Researcher: A phenylalanine on a loop of the target, a YfbU family protein, lies against two helices of a 66-residue minibinder.

The target sequence is: MKLSDGEKIIVLMLTELYEKLGIDGEMDPDFLRSAIFNDKLWGIRWKYTGIPFSEADDPAVVRVVVDILDMWSFIERSYAELNEAQKAELATHVPHFGKDPKFHGFDGNNEGEYMGTALFLVNELERFEEFKGRSFNCHHPSIEMHRRMLEVFEPIRKGLGFRSLSIGELATILNAQVHPSAREA

The starting binder is: MPLWRLKKEVKAALKPVLPGPMLEFLLMAESKQGVKDWLDQGIRIVKDPIDRQAIKDAKQKYFPGQ

Computed backbone of the complex, before any changes:
Amino acid sequence: MKLSDGEKIIVLMLTELYEKLGIDGEMDPDFLRSAIFNDKLWGIRWKYTGIPFSEADDPAVVRVVVDILDMWSFIERSYAELNEAQKAELATHVPHFGKDPKFHGFDGNNEGEYMGTALFLVNELERFEEFKGRSFNCHHPSIEMHRRMLEVFEPIRKGLGFRSLSIGELATILNAQVHPSAREA
Amino acid sequence: MPLWRLKKEVKAALKPVLPGPMLEFLLMAESKQGVKDWLDQGIRIVKDPIDRQAIKDAKQKYFPGQ
């Protein structure tokens, strides 16, 4: 979605009128202002599904972040469903990353667009709410690591439906966090 | 009721009993029929009878007689 400068001003003026008049309508003026001020206009289409907006591609970063959050949502749920013997088995297959796997976010210094997109999805669009209240700043480069994990996860995701990941699937995904150069050593 | 309000209300009703990945599938629905189909799939798949009854109750509330 794109708005001209004039259209942005019109929307902002309408949000002031909604609040001054006490209108309790279908549109959320706080959300619309947030989408404008954070330059996340694609979020308006995401929030108001059912309005026949013209089809437009979201920014590429949105798909990447959604896929990363979707992957971690399955990882954390699937791990939480394991009993203690199964968690111990996973740890033997995944010696570095196999214990209490959690999404820790992105590099706030160098991956700010990814981190900002994740915060907007969780806090403003109320998506992936299991991650709400976490720090989304892991303080180290993370995007290439997440992309390696997604390369493993995407084929599995196609047939996954509602089922949880198996121990073998968890192990393969979590082991992709290891940089290829470290595996050669 | 607009689709986005329906999705918000169904999510609020079922968030306490359903896992995050299932709730994200709800939020991907693009029609009211898609929401109904998601509820029907949940009734077939969810094994816990208390959780399944929560899905049935939501279906009756938002799609009565269906």

How should I read the effects of mutating this binder?

Modeller: Every structure and outcome comes from a computed prediction of the interface, and none is confirmed by experiment. Each step mutates the current lead, the best design so far, and is compared with it.

Researcher: Begin with W4F+E24Q. Binder Trp4, in helix 1, rests against the target's Glu26, Tyr48 and Ile51. Binder Glu24, in helix 2, forms a salt bridge with target Arg127 and a hydrogen bond to the Phe128 backbone. How does binding shift, if at all?

Modelled contacts aside, what is the outcome?

Modeller: Predicted binding shifts sharply downward, and the variant cannot be placed reliably on the target. The smaller ring or the lost charge could be responsible, but this step cannot separate them.

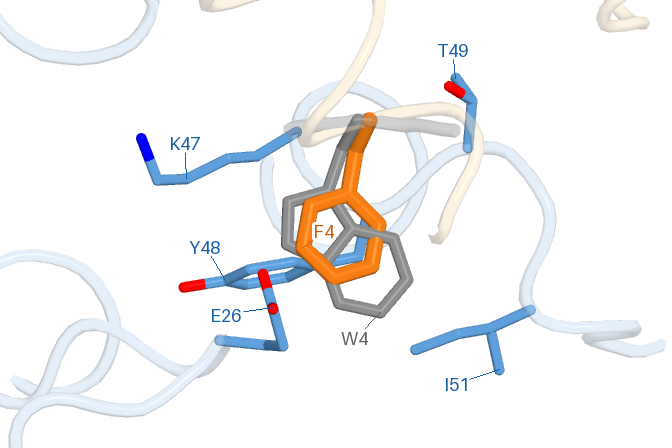
W4F is shown near target Glu26, Tyr48 and Ile51, with the old side chain gray, the new one orange and target residues blue. The close-ups each come from a single predicted structure, whose polar contacts are dashed; the description keeps to bonds found in a majority of the models.

Researcher: In helix 2, binder Met22 touches target Phe162, the loop phenylalanine, while binder Phe25 covers the target's Arg157, Gly161 and Phe162. Where does M22H+F25S stand against the starting design?

Modeller: Ahead in predicted binding, so it becomes the current lead. His22 touches target Phe74 and Phe162 and hydrogen-bonds to the latter's backbone, while Ser25 bonds to target Arg157. Elsewhere, binder Trp4 gains a hydrogen bond to target Glu26, and binder Met28 and Val46 reach target Trp46 and Phe162, respectively. Polar partners may suit this patch, though neither mutation can be credited alone.

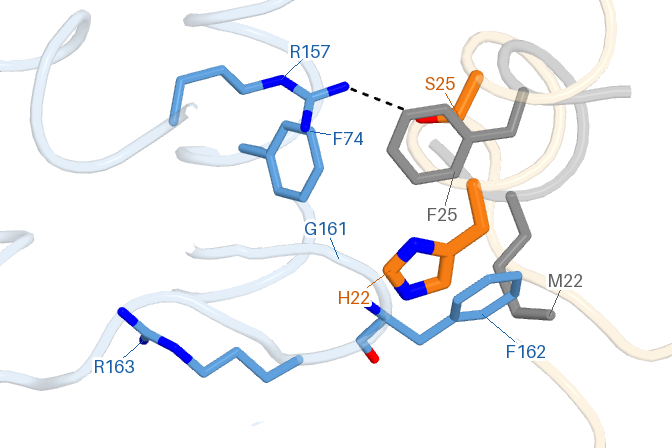
M22H+F25S is shown with target Phe74, Arg157 and Phe162.

Researcher: Binder Leu27, in helix 2, leans on target Arg127, and binder Ile45, in helix 3, on target Phe162. Does L27S+I45A gain or lose affinity?

Modeller: It is predicted to lose affinity. Both smaller residues keep their partners, but the contacts just gained by binder Trp4, Met28 and Val46 disappear. Trimming both side chains may loosen the wider fit.

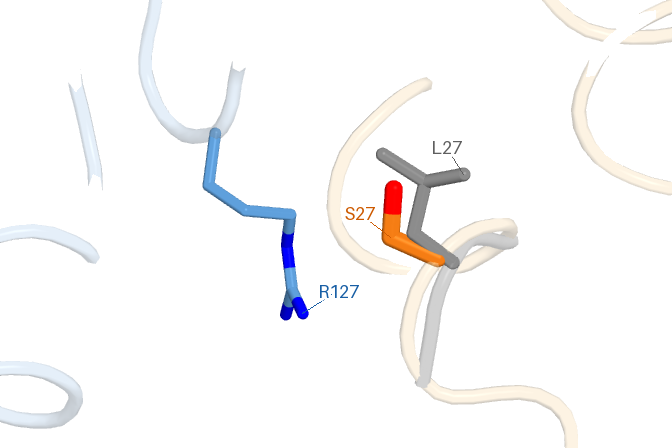
L27S is shown beside target Arg127.

Researcher: Binder Leu18, in a loop, only grazes target Phe162, while binder Gln41, in helix 3, sits against it. How does binding shift with L18Y+Q41I?

Modeller: Steeply downward in the prediction. Tyr18 finds no stable partner, Ile41 still meets target Phe162, and binder Trp4 adds contact with target Gly50. These contacts do not explain so large a drop.

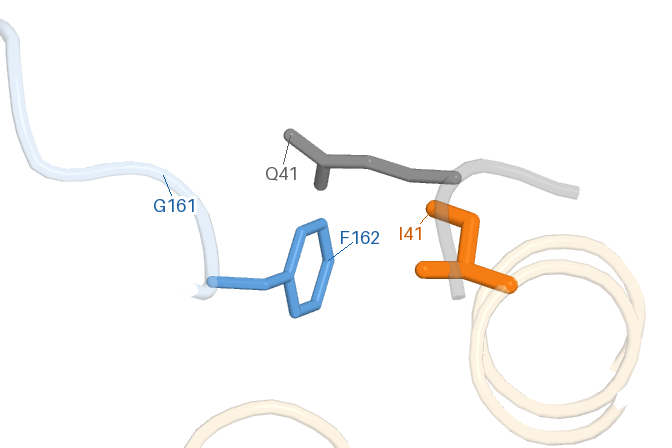
Q41I is shown with target Gly161 and Phe162.

Researcher: Where does L18F alone stand, replacing that same leucine at the edge of target Phe162?

Modeller: Behind the current lead in modelled binding. Phe18 now settles against target Phe162, and binder His22 gains packing and a hydrogen bond with target Arg77. The cause is unclear, but extra contacts evidently need not improve a design.

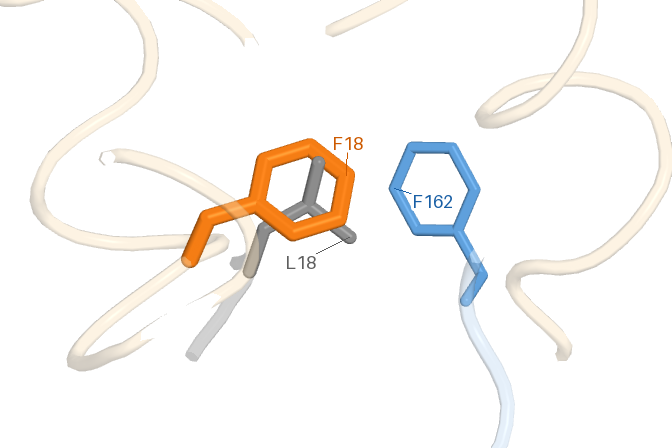
L18F is shown next to target Phe162.

Researcher: Binder Lys11, in helix 1, makes a salt bridge with target Glu129 and a hydrogen bond to the target's Glu126 backbone. Does K11E gain or lose affinity?

Modeller: It loses a great deal of predicted affinity, and no dependable binding arrangement emerges. Glutamate cannot donate that hydrogen bond and would face another negative charge, so repulsion probably replaces attraction.

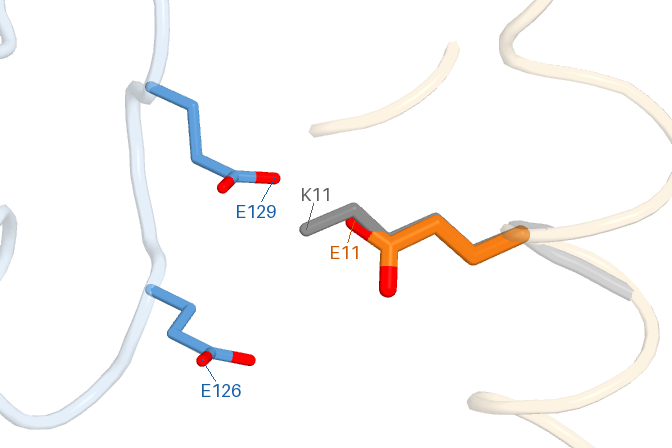
K11E is laid onto the earlier design's pose, beside target Glu126 and Glu129.

Researcher: Binder Val46, in the loop after helix 3, touches target Phe162. Does V46S shift binding?

Modeller: Computed binding shifts far downward. Ser46 has no lasting contact with the target, binder His22 leaves target Phe74, and binder Ser25 loses its bond to target Arg157. Valine's nonpolar surface may help hold the target loop in place for those neighbouring contacts.

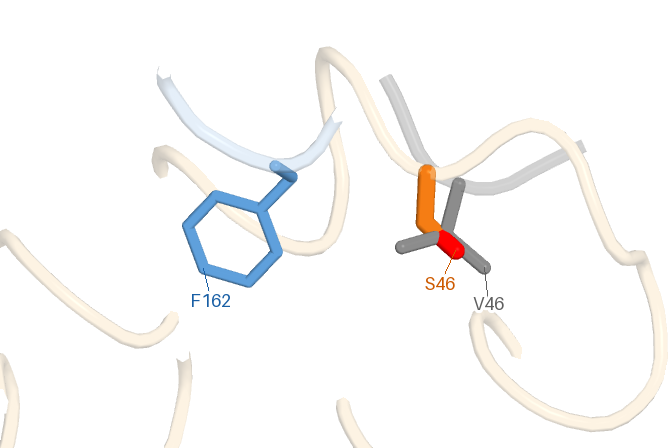
V46S is shown with target Phe162.

Researcher: Binder Gly42, in helix 3, just brushes target Phe162. Where does G42A stand?

Modeller: Far behind the current lead, by prediction. Ala42 touches target Phe162, but binder Val46 no longer does, and binder His22 and Ser25 lose their links to target Phe74 and Arg157. The added methyl probably takes up room that the target's ring needs.

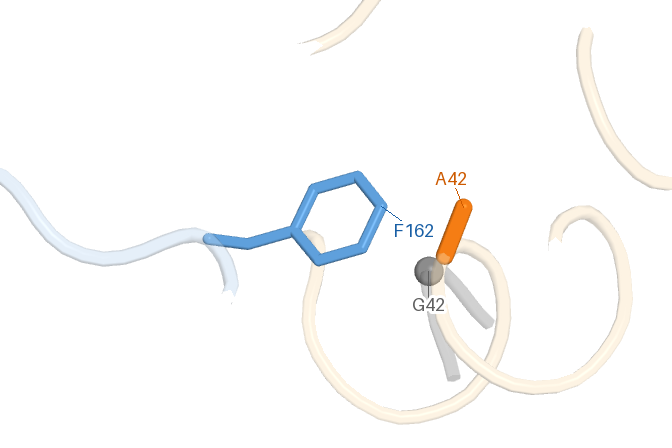
G42A is shown beside target Phe162.

Researcher: Binder Trp4 lies against target Glu26, Tyr48 and Ile51, hydrogen-bonds to that glutamate, and shares a backbone hydrogen bond with target Thr49. Does W4Y gain or lose affinity?

Modeller: Neither; predicted affinity is about the same, and the current lead keeps tryptophan. Tyr4 preserves those interactions and adds packing against target Thr49. Either aromatic side chain seems to serve, perhaps because both can donate a hydrogen bond.

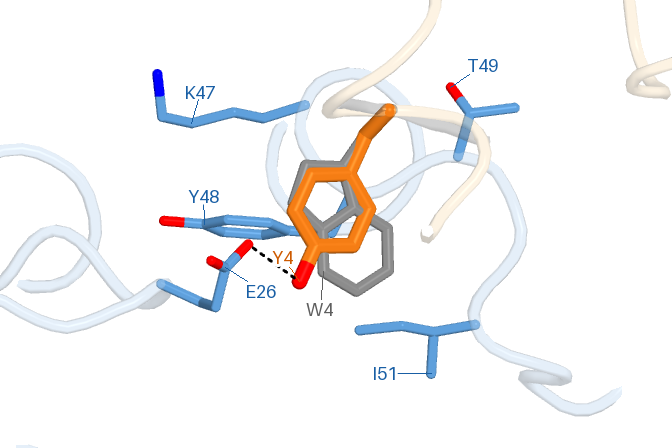
W4Y is shown among target Glu26, Tyr48, Thr49 and Ile51.

Researcher: L27F+Q41R replaces the binder's leucine against target Arg127 and its glutamine against target Phe162. Which way does binding move, if at all?

Modeller: Downward, as modelled. The new residues keep the same partners, yet hydrogen bonds to target Glu26 and Arg157 go, along with binder His22's contact with target Phe74. The extra bulk may nudge the binder out of position.

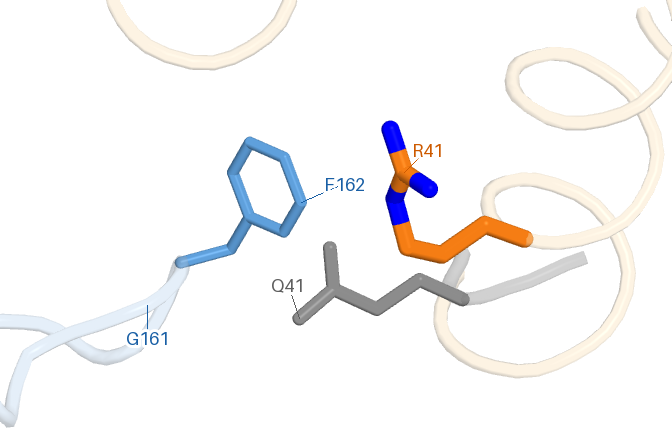
Q41R is shown near target Gly161 and Phe162.

Researcher: E24D shortens the binder glutamate that pairs with target Arg127 and bonds to the Phe128 backbone. Where does it stand?

Modeller: Far behind in predicted binding, with no trustworthy placement on the target. Keeping the negative charge is not enough. The shorter side chain probably cannot carry it to the same partners.

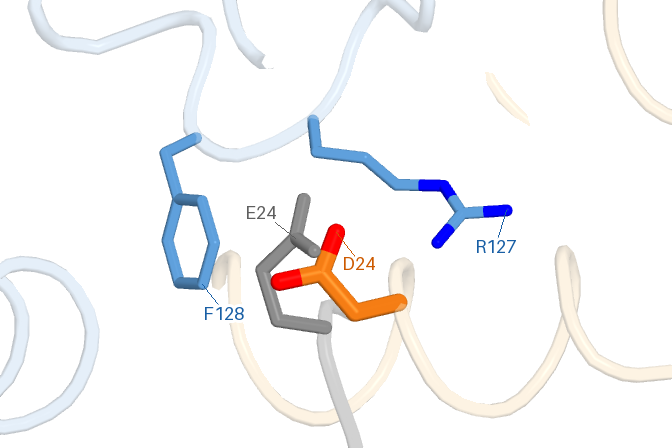
E24D is shown with target Arg127 and Phe128.

Researcher: Binder Met28, in helix 2, rests on target Trp46. Does M28Q gain or lose affinity?

Modeller: It is expected to lose affinity heavily. Gln28 makes no consistent target contact, and binder His22 and Ser25 lose their links to target Phe74 and Arg157. Glutamine is similar in length but polar, which suggests that this spot needs a hydrophobic side chain.

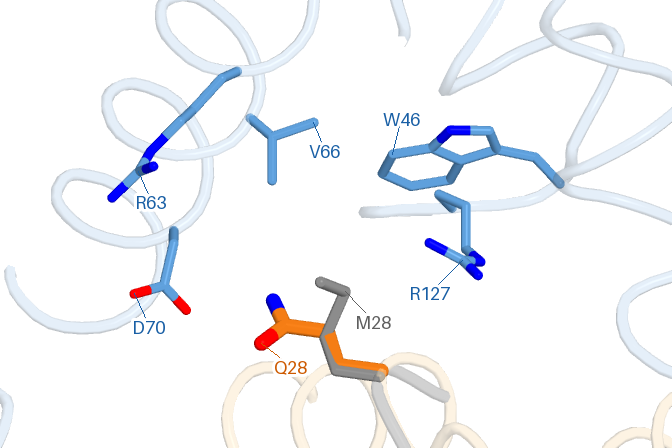
M28Q is shown with target Trp46, Val66 and Asp70.

Researcher: How does binding shift with L27Q+V46S, which puts polar residues where the binder's leucine meets target Arg127 and its valine meets target Phe162?

Modeller: Predicted binding shifts downward. Gln27 stays against target Arg127, while Ser46 again lacks a steady partner. Binder Ser25 picks up target Phe162, but binder His22 loses its bond to that residue and its contact with target Phe74, and binder Trp4 loses its bond to target Glu26. Removing valine plausibly hurts, though the contacts leave open why the drop is milder than with V46S alone.

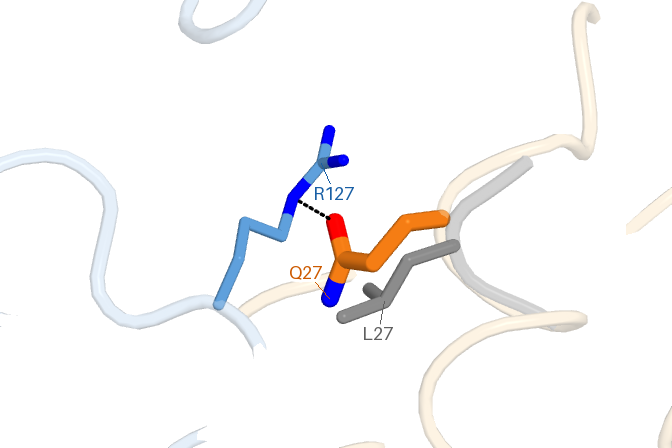
L27Q is shown next to target Arg127.

Researcher: Binder Arg5, in helix 1, forms a salt bridge with target Glu26. Where does R5Y stand?

Modeller: Far behind the current lead in computed binding. Tyr5 finds no firm contact, binder Trp4 loses its bond to target Glu26, and binder His22 loses target Phe74 and the Phe162 backbone bond. The charge pair likely anchors this end of the helix.

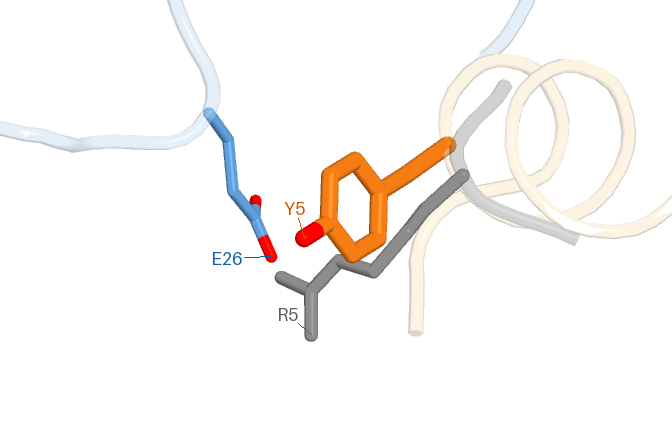
R5Y is shown beside target Glu26.

Researcher: E24N puts a short, neutral amide in place of the binder glutamate that holds target Arg127 and Phe128. Does it gain or lose affinity?

Modeller: It gains predicted affinity and becomes the current lead. Asn24 gives up the salt bridge, keeps the contacts with target Phe128, and adds hydrogen bonds to target Ser73 and Glu130. The gain comes despite binder His22 leaving target Phe74 and binder Lys7 nearing the like charge of target Arg127. A short side chain here seems to sit by target Glu130, where asparagine can donate a hydrogen bond and aspartate would be repelled. Glutamine may be too long, but it appears only alongside W4F.

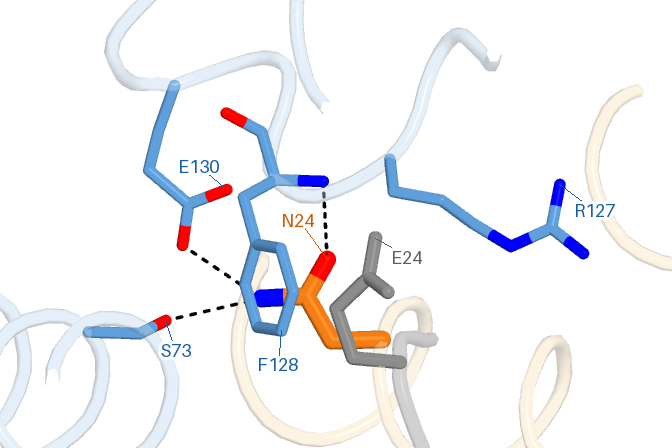
E24N is shown among target Ser73, Arg127, Phe128 and Glu130.

Researcher: Binder Asn24 now bonds to target Ser73, Phe128 and Glu130, and binder Met28 still lies on target Trp46. How does binding shift with N24D+M28V?

Modeller: Sharply downward in the prediction, which yields no reliable complex. Aspartate may be repelled by target Glu130, consistent with E24D, and valine may fall short of target Trp46. Their shares cannot be separated.

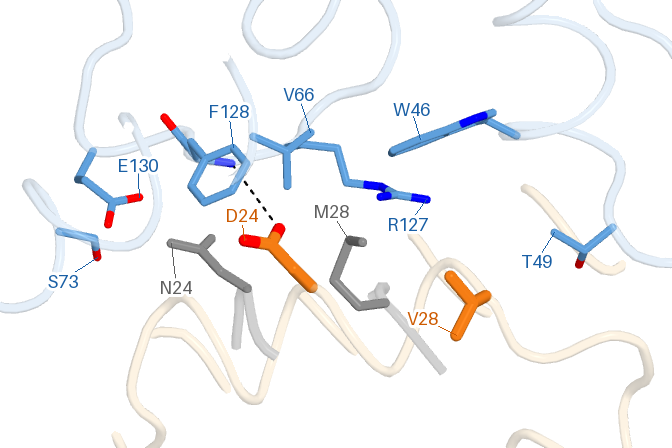
N24D+M28V is shown with target Trp46, Ser73, Phe128 and Glu130.

Researcher: Binder Ile45, in helix 3, makes nonpolar contact with target Phe162. Where does I45E stand?

Modeller: Ahead of the current lead in predicted binding, so it is kept. Glu45 hydrogen-bonds to the backbone of target Phe162. Binder His22 regains target Phe74, though binder Lys11 loses its bond to target Glu126. A polar grip on the loop's backbone may position it better than isoleucine's packing does.

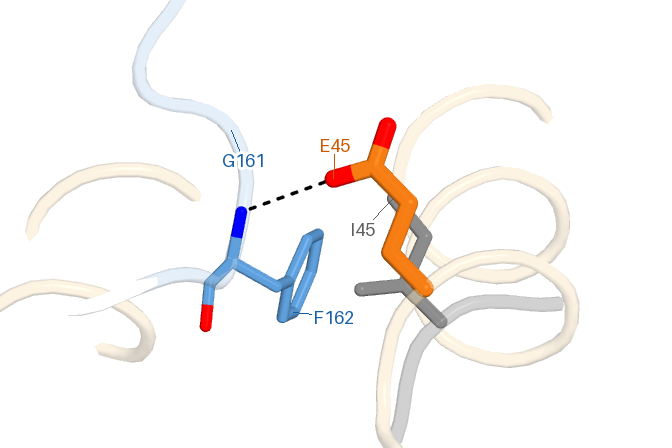
I45E is shown with target Gly161 and Phe162.

Researcher: Which design is best overall?

Modeller: The one carrying M22H+E24N+F25S+I45E, which is predicted to bind far better than the start and has a confidently modelled interface.

Its sequence is: MPLWRLKKEVKAALKPVLPGPHLNSLLMAESKQGVKDWLDQGIREVKDPIDRQAIKDAKQKYFPGQ

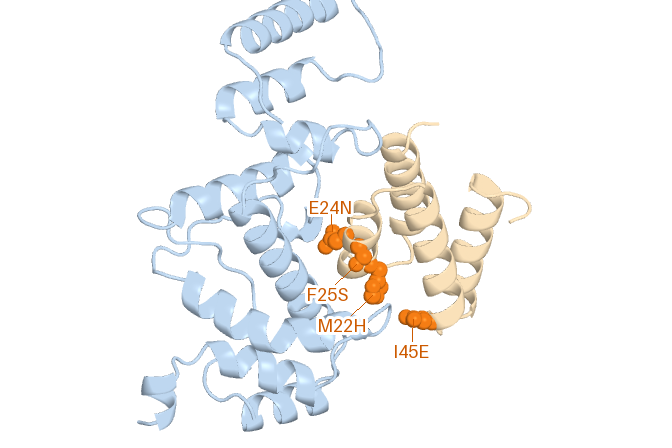
The whole final complex is shown with the target pale blue, the binder pale orange and the side chains that differ from the start as orange spheres.

Researcher: What does this target want from a binder?

Modeller: Around target Phe162, the predictions favor packing from binder Trp38, Gln41 and a nonpolar Val46, with Gly42 leaving room. They favor hydrogen bonds to that phenylalanine's backbone from binder His22 and Glu45, and to target Arg157 from binder Ser25, although His22 and Ser25 are supported only as a pair.

Elsewhere in helix 2, they favor a short neutral amide at binder position 24, facing target Ser73, Phe128 and Glu130, and hydrophobic Met28 against target Trp46 and Val66. Binder Leu27 stays, though it is never varied alone. In helix 1, they favor tryptophan or tyrosine at position 4 and positive charges at 5 and 11, opposite target Glu26 and Glu129.

On the binder, the predictions argue against aspartate at 24, aromatic rings at 18, even a methyl at 42, polar replacements at 28 or 46, and giving up the positive charge at 5 or 11.